Q: Which surface of the target does this nanobody cover? The target is a TetR family transcriptional regulator from Burkholderiales.

Target sequence: MTLSNAPAAGVPAARAPAKRAPRRSQEDRSRDAKERLLSATIDVLMRRGYNGLTTKEVASTAGLSNGALMHHYANKAELVVAATSAVYDECIVRGQRIARTAEAVKKPIEGFISDSLSVYFDWPYLAAMEVIMVARTDEELMNRIKPVMEYYRQTTNALWLEVFKKAGYTPKQARTILNLTLNMTRGMAVNRIWQHDDAYYQTLLKEWVKIIDEQFPLKGAGTKAGRAKD

Starting nanobody: QVQLVESGGGMVQPGGSLRLSCAASGFTFSNYEMSWVRRAPGKGPEWVSYIDWVFDRKLYADSVKGRFTISRDNAKNTLYLQMNSLKPEDTALYYCARGWGLSPEFGYWGQGTQVTVSS

Computed backbone of the complex, before any changes:
């Protein structure tokens, strides 16, 4: 039984292989190869950047021939965009897991920051930036990657706006809080590439939550006594 | 290179307790949220627990809430999972993961430690 409390999909399943050939189709073998190629693509992207990535190195990293890679993906751009899309689809699933907790509705800004930082303060954002920065001067690549980024943004925004609504924010408040928080965390993420002072970021993020709580107090925060004023 | 090494698994009777450990190296442990993920025989991965690094938020799957406690010791670069009141359905290979437990293809997971709960 596979329940929605599910971990991320896409593992080339450590399944019991007791099955006969009819139970393992060409589609299953093709899917396993695709998953290995996408993972290898992220590894190579993080080591070489977009411009330094070659399909030959990706295929080698995945334990496949370049011909096998080309069977699945026509070119480097298609491969890298597919890998980025797969990573961000998993980030969406994880965000749903966070957002569906009682803790998220009880402390929605902290929950939203936690979801955001797991992407922005970690390799998924760095991988996407490797692609986006090149795409700035490569219109074809931009046309391929932009829908992936927009889908992630729209899906995650809808998820957290609903959490904010359940927590008691008005639609206008929720949009303001979401967009300001996103821009602040993305700015921190850019600076963090070279300024590795996590105590500083932690302090600022905690102050941000305090500012939001003070500026947009929730009626359900009638337990303001539980937010000691020290 | 990121390395995560789980330990502390074993056999235990229903109602028993175990404490899992995960030694982390190759990255600044204190700057990352961490998760436990488990894989039961014949099933896909199931997220178990999460701990963040900014707000000390701890989250649990409904199936383990109240029985399991996640914690971390940043000075020792170690993540823990205290498992109490173990049930046969907790039998699984338990993995430590950096972040929210993205799939092994995209995430950083350890090799796993086996937990077996049986009479």
């Amino acid at each position: 039984m596979t329940l929605s409390n599910a971990p991320a999909a896409g593992v080339p399943a450590a399944r019991a292989p007791a099955k006969r050939a009819p139970r393992r189709s060409q589609e299953d073998r093709s899917r396993d190869a695709k998953e290995r190629l996408l993972s290898a693509t992220i590894d190579v992207l993080m080591r070489r950047g977009y411009n330094g990535l070659t399909t030959k190195e990706v295929a080698s990293t995945a334990g496949l021939s370049n011909g096998a890679l080309m069977h699945h993906y026509a070119n480097k751009a298609e491969l890298v965009v597919a890998a980025t899309s797969a990573v961000y689809d998993e980030c969406i699933v994880r965000g749903q897991r966070i957002a569906r907790t009682a803790e998220a509705v009880k402390k929605p800004i902290e929950g939203f920051i936690s979801d955001s930082l797991s992407v922005y303060f970690d390799w998924p954002y760095l991988a996407a930036m490797e692609v986006i920065m090149v795409a700035r001067t490569d219109e074809e690549l931009m046309n391929r990657i932009k829908p992936v980024m927009e889908y992630y943004r729209q899906t995650t925004n809808a998820l957290w706006l609903e959490v904010f609504k359940k927590a008691g924010y008005t639609p206008k408040q929720a949009r303001t809080i979401l967009n300001l928080t996103l821009n602040m965390t993305r700015g921190m993420a850019v600076n963090r590439i070279w300024q590795h002072d996590d105590a500083y970021y932690q302090t600022l993020l905690k102050e941000w939550v305090k500012i939001i709580d003070e500026q947009f107090p929730l009626k359900g925060a009638g337990t303001k006594a539980g937010r000691a004023k020290d | 290179q990121v390395q995560l090494v789980e330990s502390g698994g074993g056999m235990v009777q229903p109602g028993g307790s175990l404490r899992l450990s995960c030694a982390a190296s190759g990255f600044t442990f204190s700057n990352y949220e961490m998760s436990w993920v488990r894989r039961a025989p014949g099933k896909g991965p199931e997220w178990v627990s999460y701990i963040d690094w900014v707000f000390d938020r701890k989250l649990y799957a409904d199936s383990v809430k109240g029985r399991f406690t996640i914690s971390r010791d940043n000075a020792k670069n170690t993540l823990y999972l205290q498992m109490n009141s173990l049930k046969p359905e907790d039998t699984a290979l338990y993995y430590c993961a950096r972040g929210w437990g993205l799939s092994p293809e995209f995430g950083y997971w350890g090799q796993g430690t086996q937990v077996t709960v049986s009479s």

A: It covers a mostly helical surface that mixes hydrophobic side chains with many charged ones. Every structure and outcome here is computed, and none is measured. Numbering runs sequentially along each chain, without an antibody scheme.

Q: Does L102F, in the binder's CDR3, reduce predicted affinity?

A: No, it leaves it about as is. Leucine rests against target E90 and W123, while phenylalanine, in a shifted pose, touches E90 and C91. The trade appears even, and the start remains the best design so far.

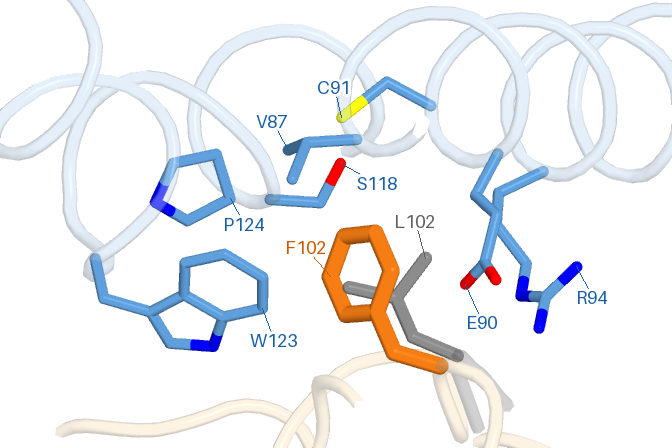
L102F is shown with the old side chain gray, the new one orange and target residues, including E90, C91 and W123, blue. Throughout, dashed lines are the polar contacts of just the one model drawn; a bond that most other predictions lack is treated as absent in the text.

Q: Is V54R/R98K, in CDR2 and CDR3, neutral for modelled binding?

A: No, it's highly detrimental. Binder V54 lies against target Q202 and L205, with backbone hydrogen bonds to Q202 and K206, and binder R98 forms a salt bridge with target D122. The variant cannot be placed reliably, and neither swap can be blamed alone.

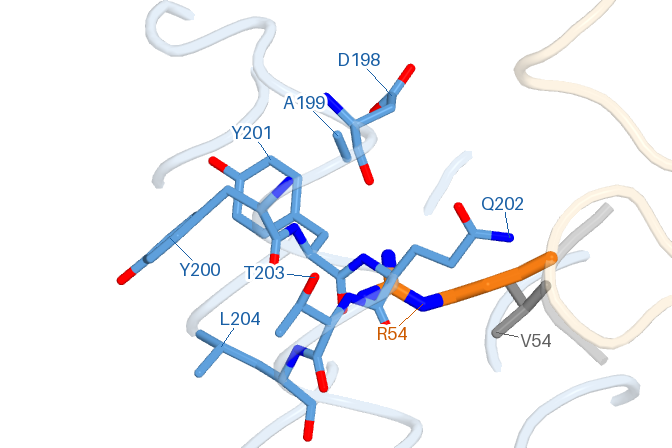
V54R is overlaid on the earlier pose near target D198, Y201 and Q202.

Q: Is predicted binding impaired by E33W, in CDR1?

A: No, it's preserved. Glutamate touches only target S118; tryptophan also reaches L117 and hydrogen-bonds to S114. However, the pose moves and binder V54 stops packing against target Q202. The added contacts bring no net benefit, and the swap is dropped.

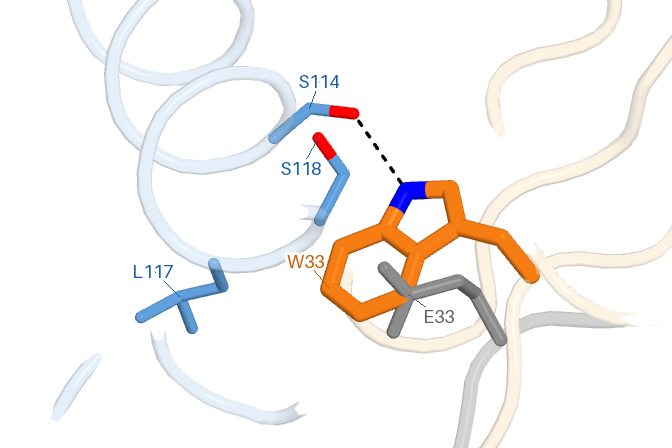
E33W appears beside target S114, L117 and S118.

Q: Would moving to R57Q/F106I, in CDR2 and CDR3, improve our hit?

A: No, it's a predicted setback. Binder position 57 trades target E110 for contact with E103 and a hydrogen bond to S114. Binder F106 nestles among target L38, S39, I42, A86, V87, E90 and W123, whereas isoleucine reaches only S39 and E90. Binder S103 also loses its hydrogen bonds to target E90. An underfilled pocket is a plausible cause, though either swap could contribute.

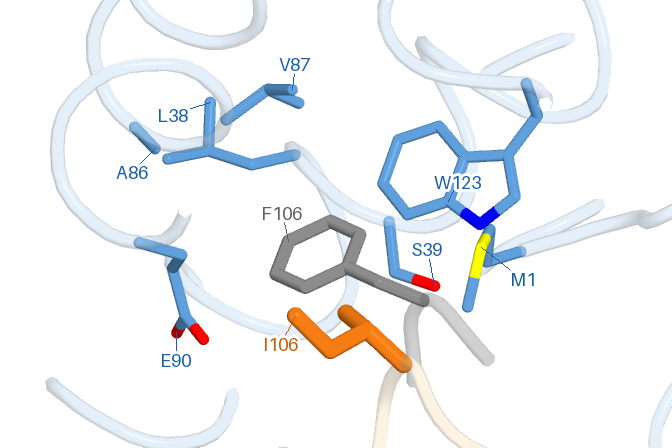
F106I is shown with target L38, S39, E90 and W123.

Q: Does E33K, in CDR1, reduce the expected affinity?

A: Yes, sharply. Glutamate touches target S118, but the lysine design has no dependable pose. Since tryptophan is tolerated here, positive charge seems a likelier problem than size.

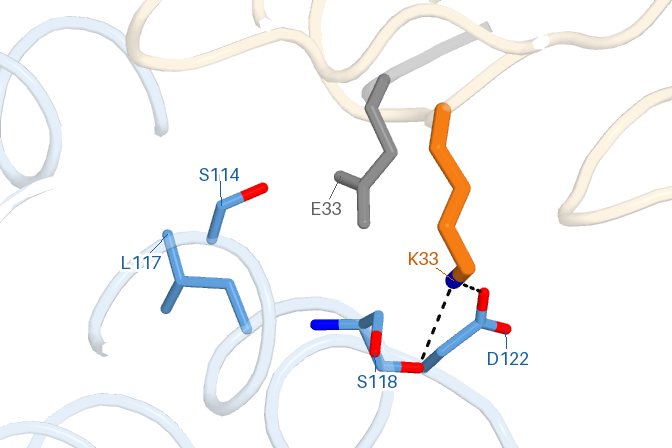
E33K appears near target S114, S118 and D122.

Q: Is Y32E/F106L, in CDR1 and CDR3, a neutral change?

A: No, it's predicted to be detrimental. Binder Y32 leans on target D122, while glutamate only grazes R192. Leucine at binder position 106 meets target I42, D43 and W123 but misses the rest of the pocket. The salt bridge from binder R98 to target D122 also disappears. Charge repulsion and poorer filling may both matter, but this design cannot separate them.

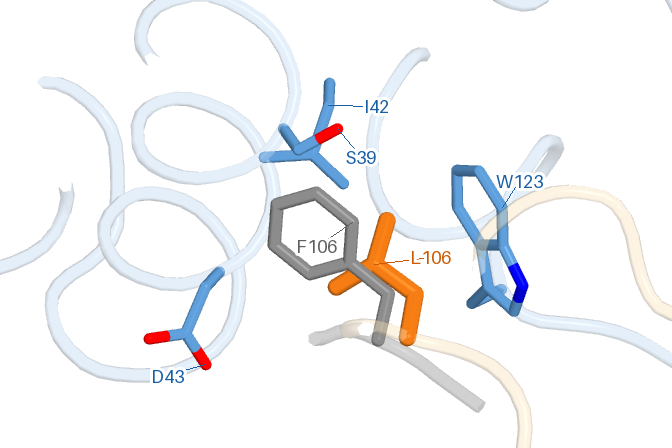
F106L is shown near target I42, D43 and W123, with the old binder overlaid on the new pose.

Q: Is modelled binding impaired by L59R, in CDR2?

A: Yes, severely. Leucine sits against target T101 and E103. Arginine might seem a good partner for that glutamate, yet no trustworthy pose emerges, so the contacts leave the loss unexplained.

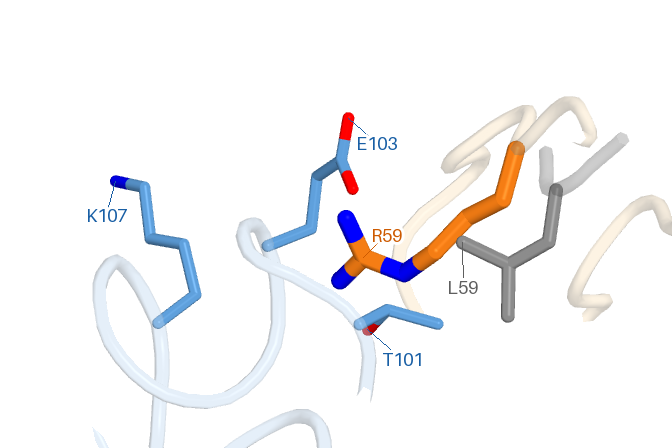
L59R appears with target T101, E103 and K107.

Q: Would replacing the best design so far with the CDR2 variant F55I be an improvement?

A: No, it's a large computed setback, with no reliable pose. Binder F55 spans target E110, I113, L205, K206 and V209. Isoleucine is hydrophobic too, but its shorter, branched shape probably cannot cover this patch.

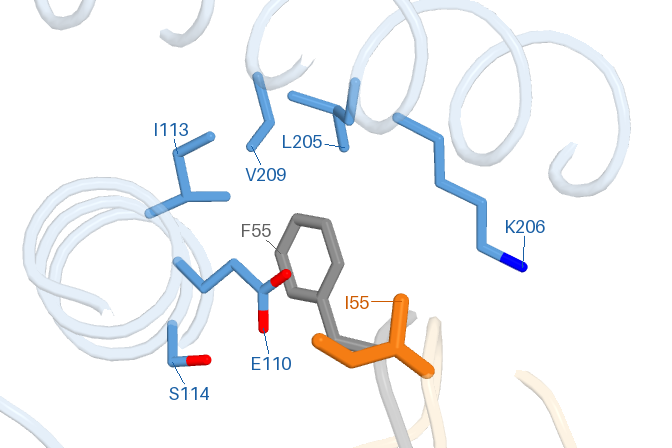
F55I is overlaid on the earlier pose beside target I113, L205 and V209.

Q: Does E105F, in CDR3, reduce predicted affinity?

A: No, it stays about level. Phenylalanine removes a like-charge pairing with target E35, packs against E35, L38 and S39, and keeps the backbone hydrogen bond to S39. Losses nearby may offset this: binder L102 leaves target W123, and binder S103 loses its backbone bond to target E90. The starting design still stands.

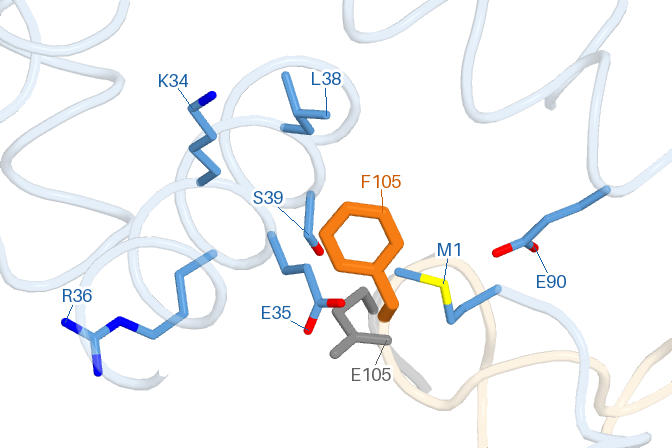
E105F is shown with target E35, L38 and S39.

Q: Is N31S, in CDR1, neutral as far as binding goes?

A: No, it's predicted to be beneficial, and this becomes the best design so far. Both asparagine and serine touch target D198 and hydrogen-bond to it. The pose shifts, but these contacts don't explain the gain.

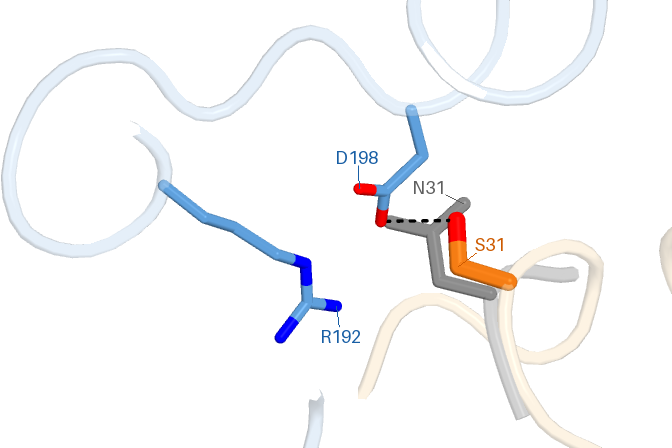
N31S appears beside target R192 and D198.

Q: With S31 in place, is computed binding impaired by F55M, in CDR2?

A: Yes, impaired. Methionine keeps the ring's contacts with target E110, I113, K206 and V209 and adds L205, while binder D56 gains a salt bridge to target K206. More contacts need not mean a better fit: a flat, rigid ring may suit this patch better than a flexible chain.

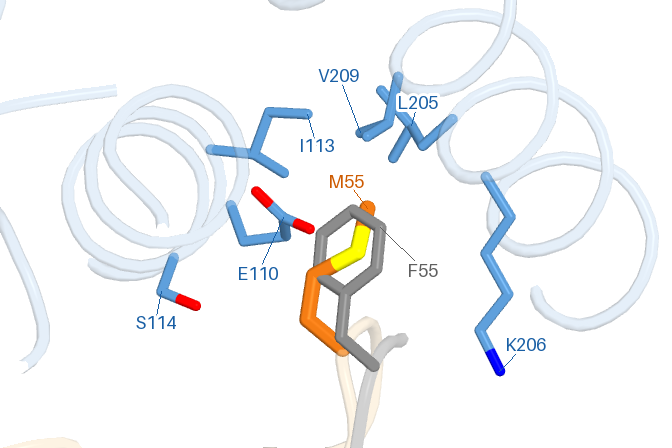
F55M is shown among target I113, L205, K206 and V209.

Q: Would adopting L102Y, in CDR3, improve our hit?

A: No, the prediction is a lateral change. In the best design so far, leucine touches target E90. Tyrosine instead lies against R94, W123 and P124 and hydrogen-bonds to R94. The new partners bring no clear advantage, so leucine stays.

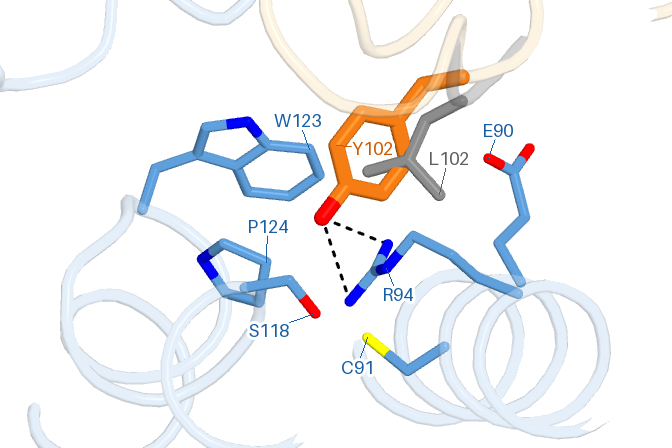
L102Y appears with target E90, R94, W123 and P124.

Q: Does F55P, in CDR2, reduce the modelled affinity?

A: Yes, greatly, and the binder's placement becomes uncertain. Proline probably cannot replace the ring against target E110, I113, K206 and V209, and it may also distort the loop.

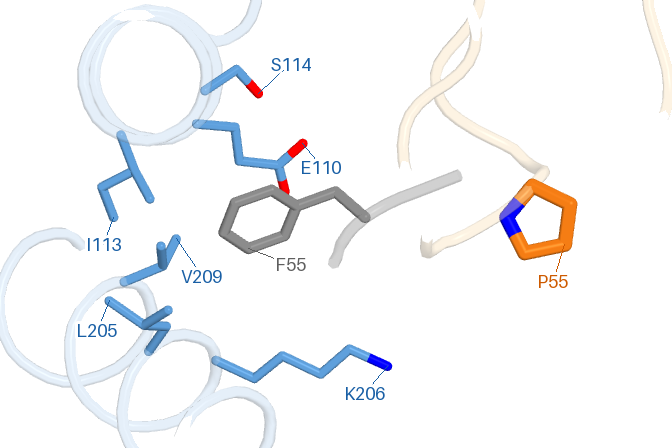
F55P is overlaid on the earlier pose near target E110, I113 and V209.

Q: Is W53Y, in CDR2, neutral for predicted binding?

A: Yes, roughly neutral, and it isn't kept. Tryptophan contacts target F121, D198 and Q202, with a backbone hydrogen bond to Q202. Tyrosine retains only the packing against Q202, which suggests that the larger ring contributes little overall.

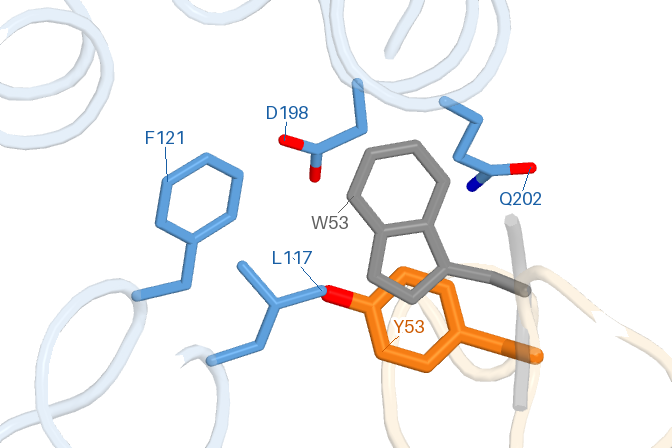
W53Y is shown beside target F121, D198 and Q202.

Q: Is expected binding impaired by W53Q, at the same position?

A: Not at all; it's enhanced, and the swap joins N31S in the best design so far. Glutamine gives up tryptophan's contacts and merely brushes target L117 and Q202. As the pose shifts, binder S30 replaces V54 in making a backbone hydrogen bond to target Q202, and binder Y32 gains contact with target D122 and a hydrogen bond to R192. Removing the ring may let CDR1 settle more favorably.

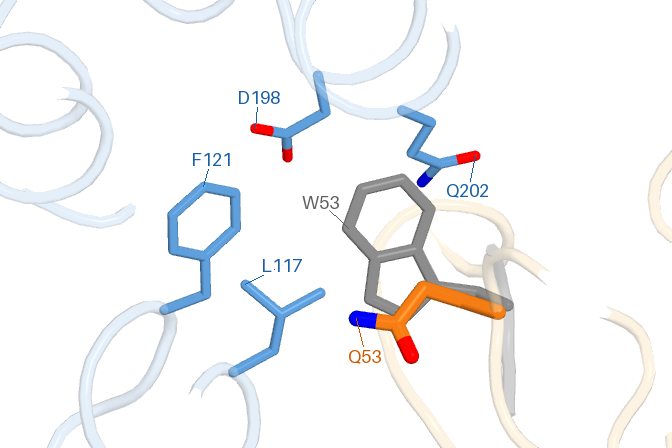
W53Q appears with target L117, F121, D198 and Q202.

Q: Would adding E33A/L102F, in CDR1 and CDR3, improve our hit?

A: Yes, it's a predicted improvement, and both swaps are kept. Alanine gives up target S118 and has no steady partner. Phenylalanine keeps leucine's contacts with target E90 and W123 and adds C91 and P124, while binder D52 now packs against target S114. L102F alone is about neutral in the starting design, so the gain could come from E33A, the pairing or the changed background.

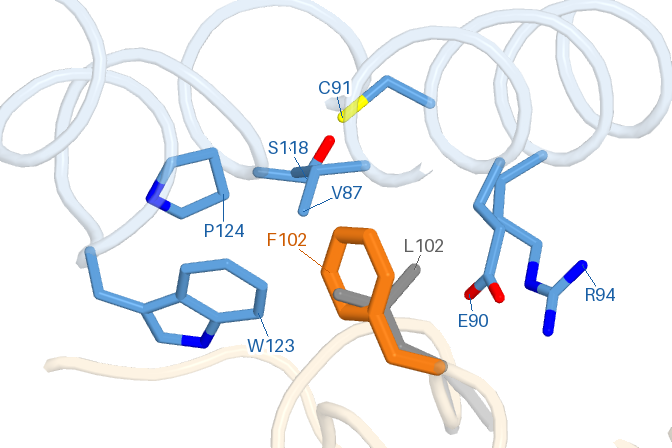
L102F is shown among target E90, C91, W123 and P124.

Q: Which design is best overall?

A: The one carrying N31S/E33A/W53Q/L102F. Its predicted binding is far better than the start's, and its interface is modelled with confidence.

Final nanobody: QVQLVESGGGMVQPGGSLRLSCAASGFTFSSYAMSWVRRAPGKGPEWVSYIDQVFDRKLYADSVKGRFTISRDNAKNTLYLQMNSLKPEDTALYYCARGWGFSPEFGYWGQGTQVTVSS

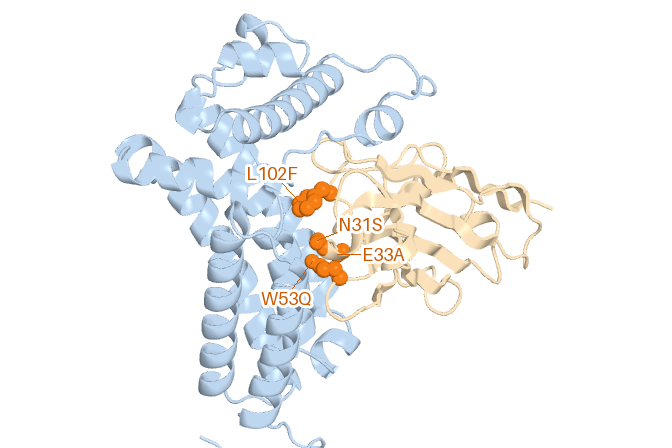
The whole final complex shows the target in pale blue, the binder in pale orange and side chains that differ from the start as orange spheres.

Q: What does this target want from a binder?

A: The predictions favor two aromatic anchors. Binder F55 covers the patch around target I113 and V209, where isoleucine, methionine and proline all fare worse. Binder F106 fills the pocket around target L38, V87 and W123, although its smaller replacements appear only alongside other swaps.

Around these, the favored design keeps binder L59 against target T101 and binder V54 against target L205. Polar links join binder R98 to target D122, binder S103 to target E90, and binder D52 to target S114.

On the binder, the predictions also prefer a small hydrogen-bonding serine at 31, glutamine over an aromatic ring at 53, and alanine at 33 together with phenylalanine at 102. They argue against lysine at 33, arginine at 59 and the V54R/R98K pair. Simply adding a ring at 33, 102 or 105 leaves computed binding about the same, so a new contact is best judged together with what changes across the rest of the interface.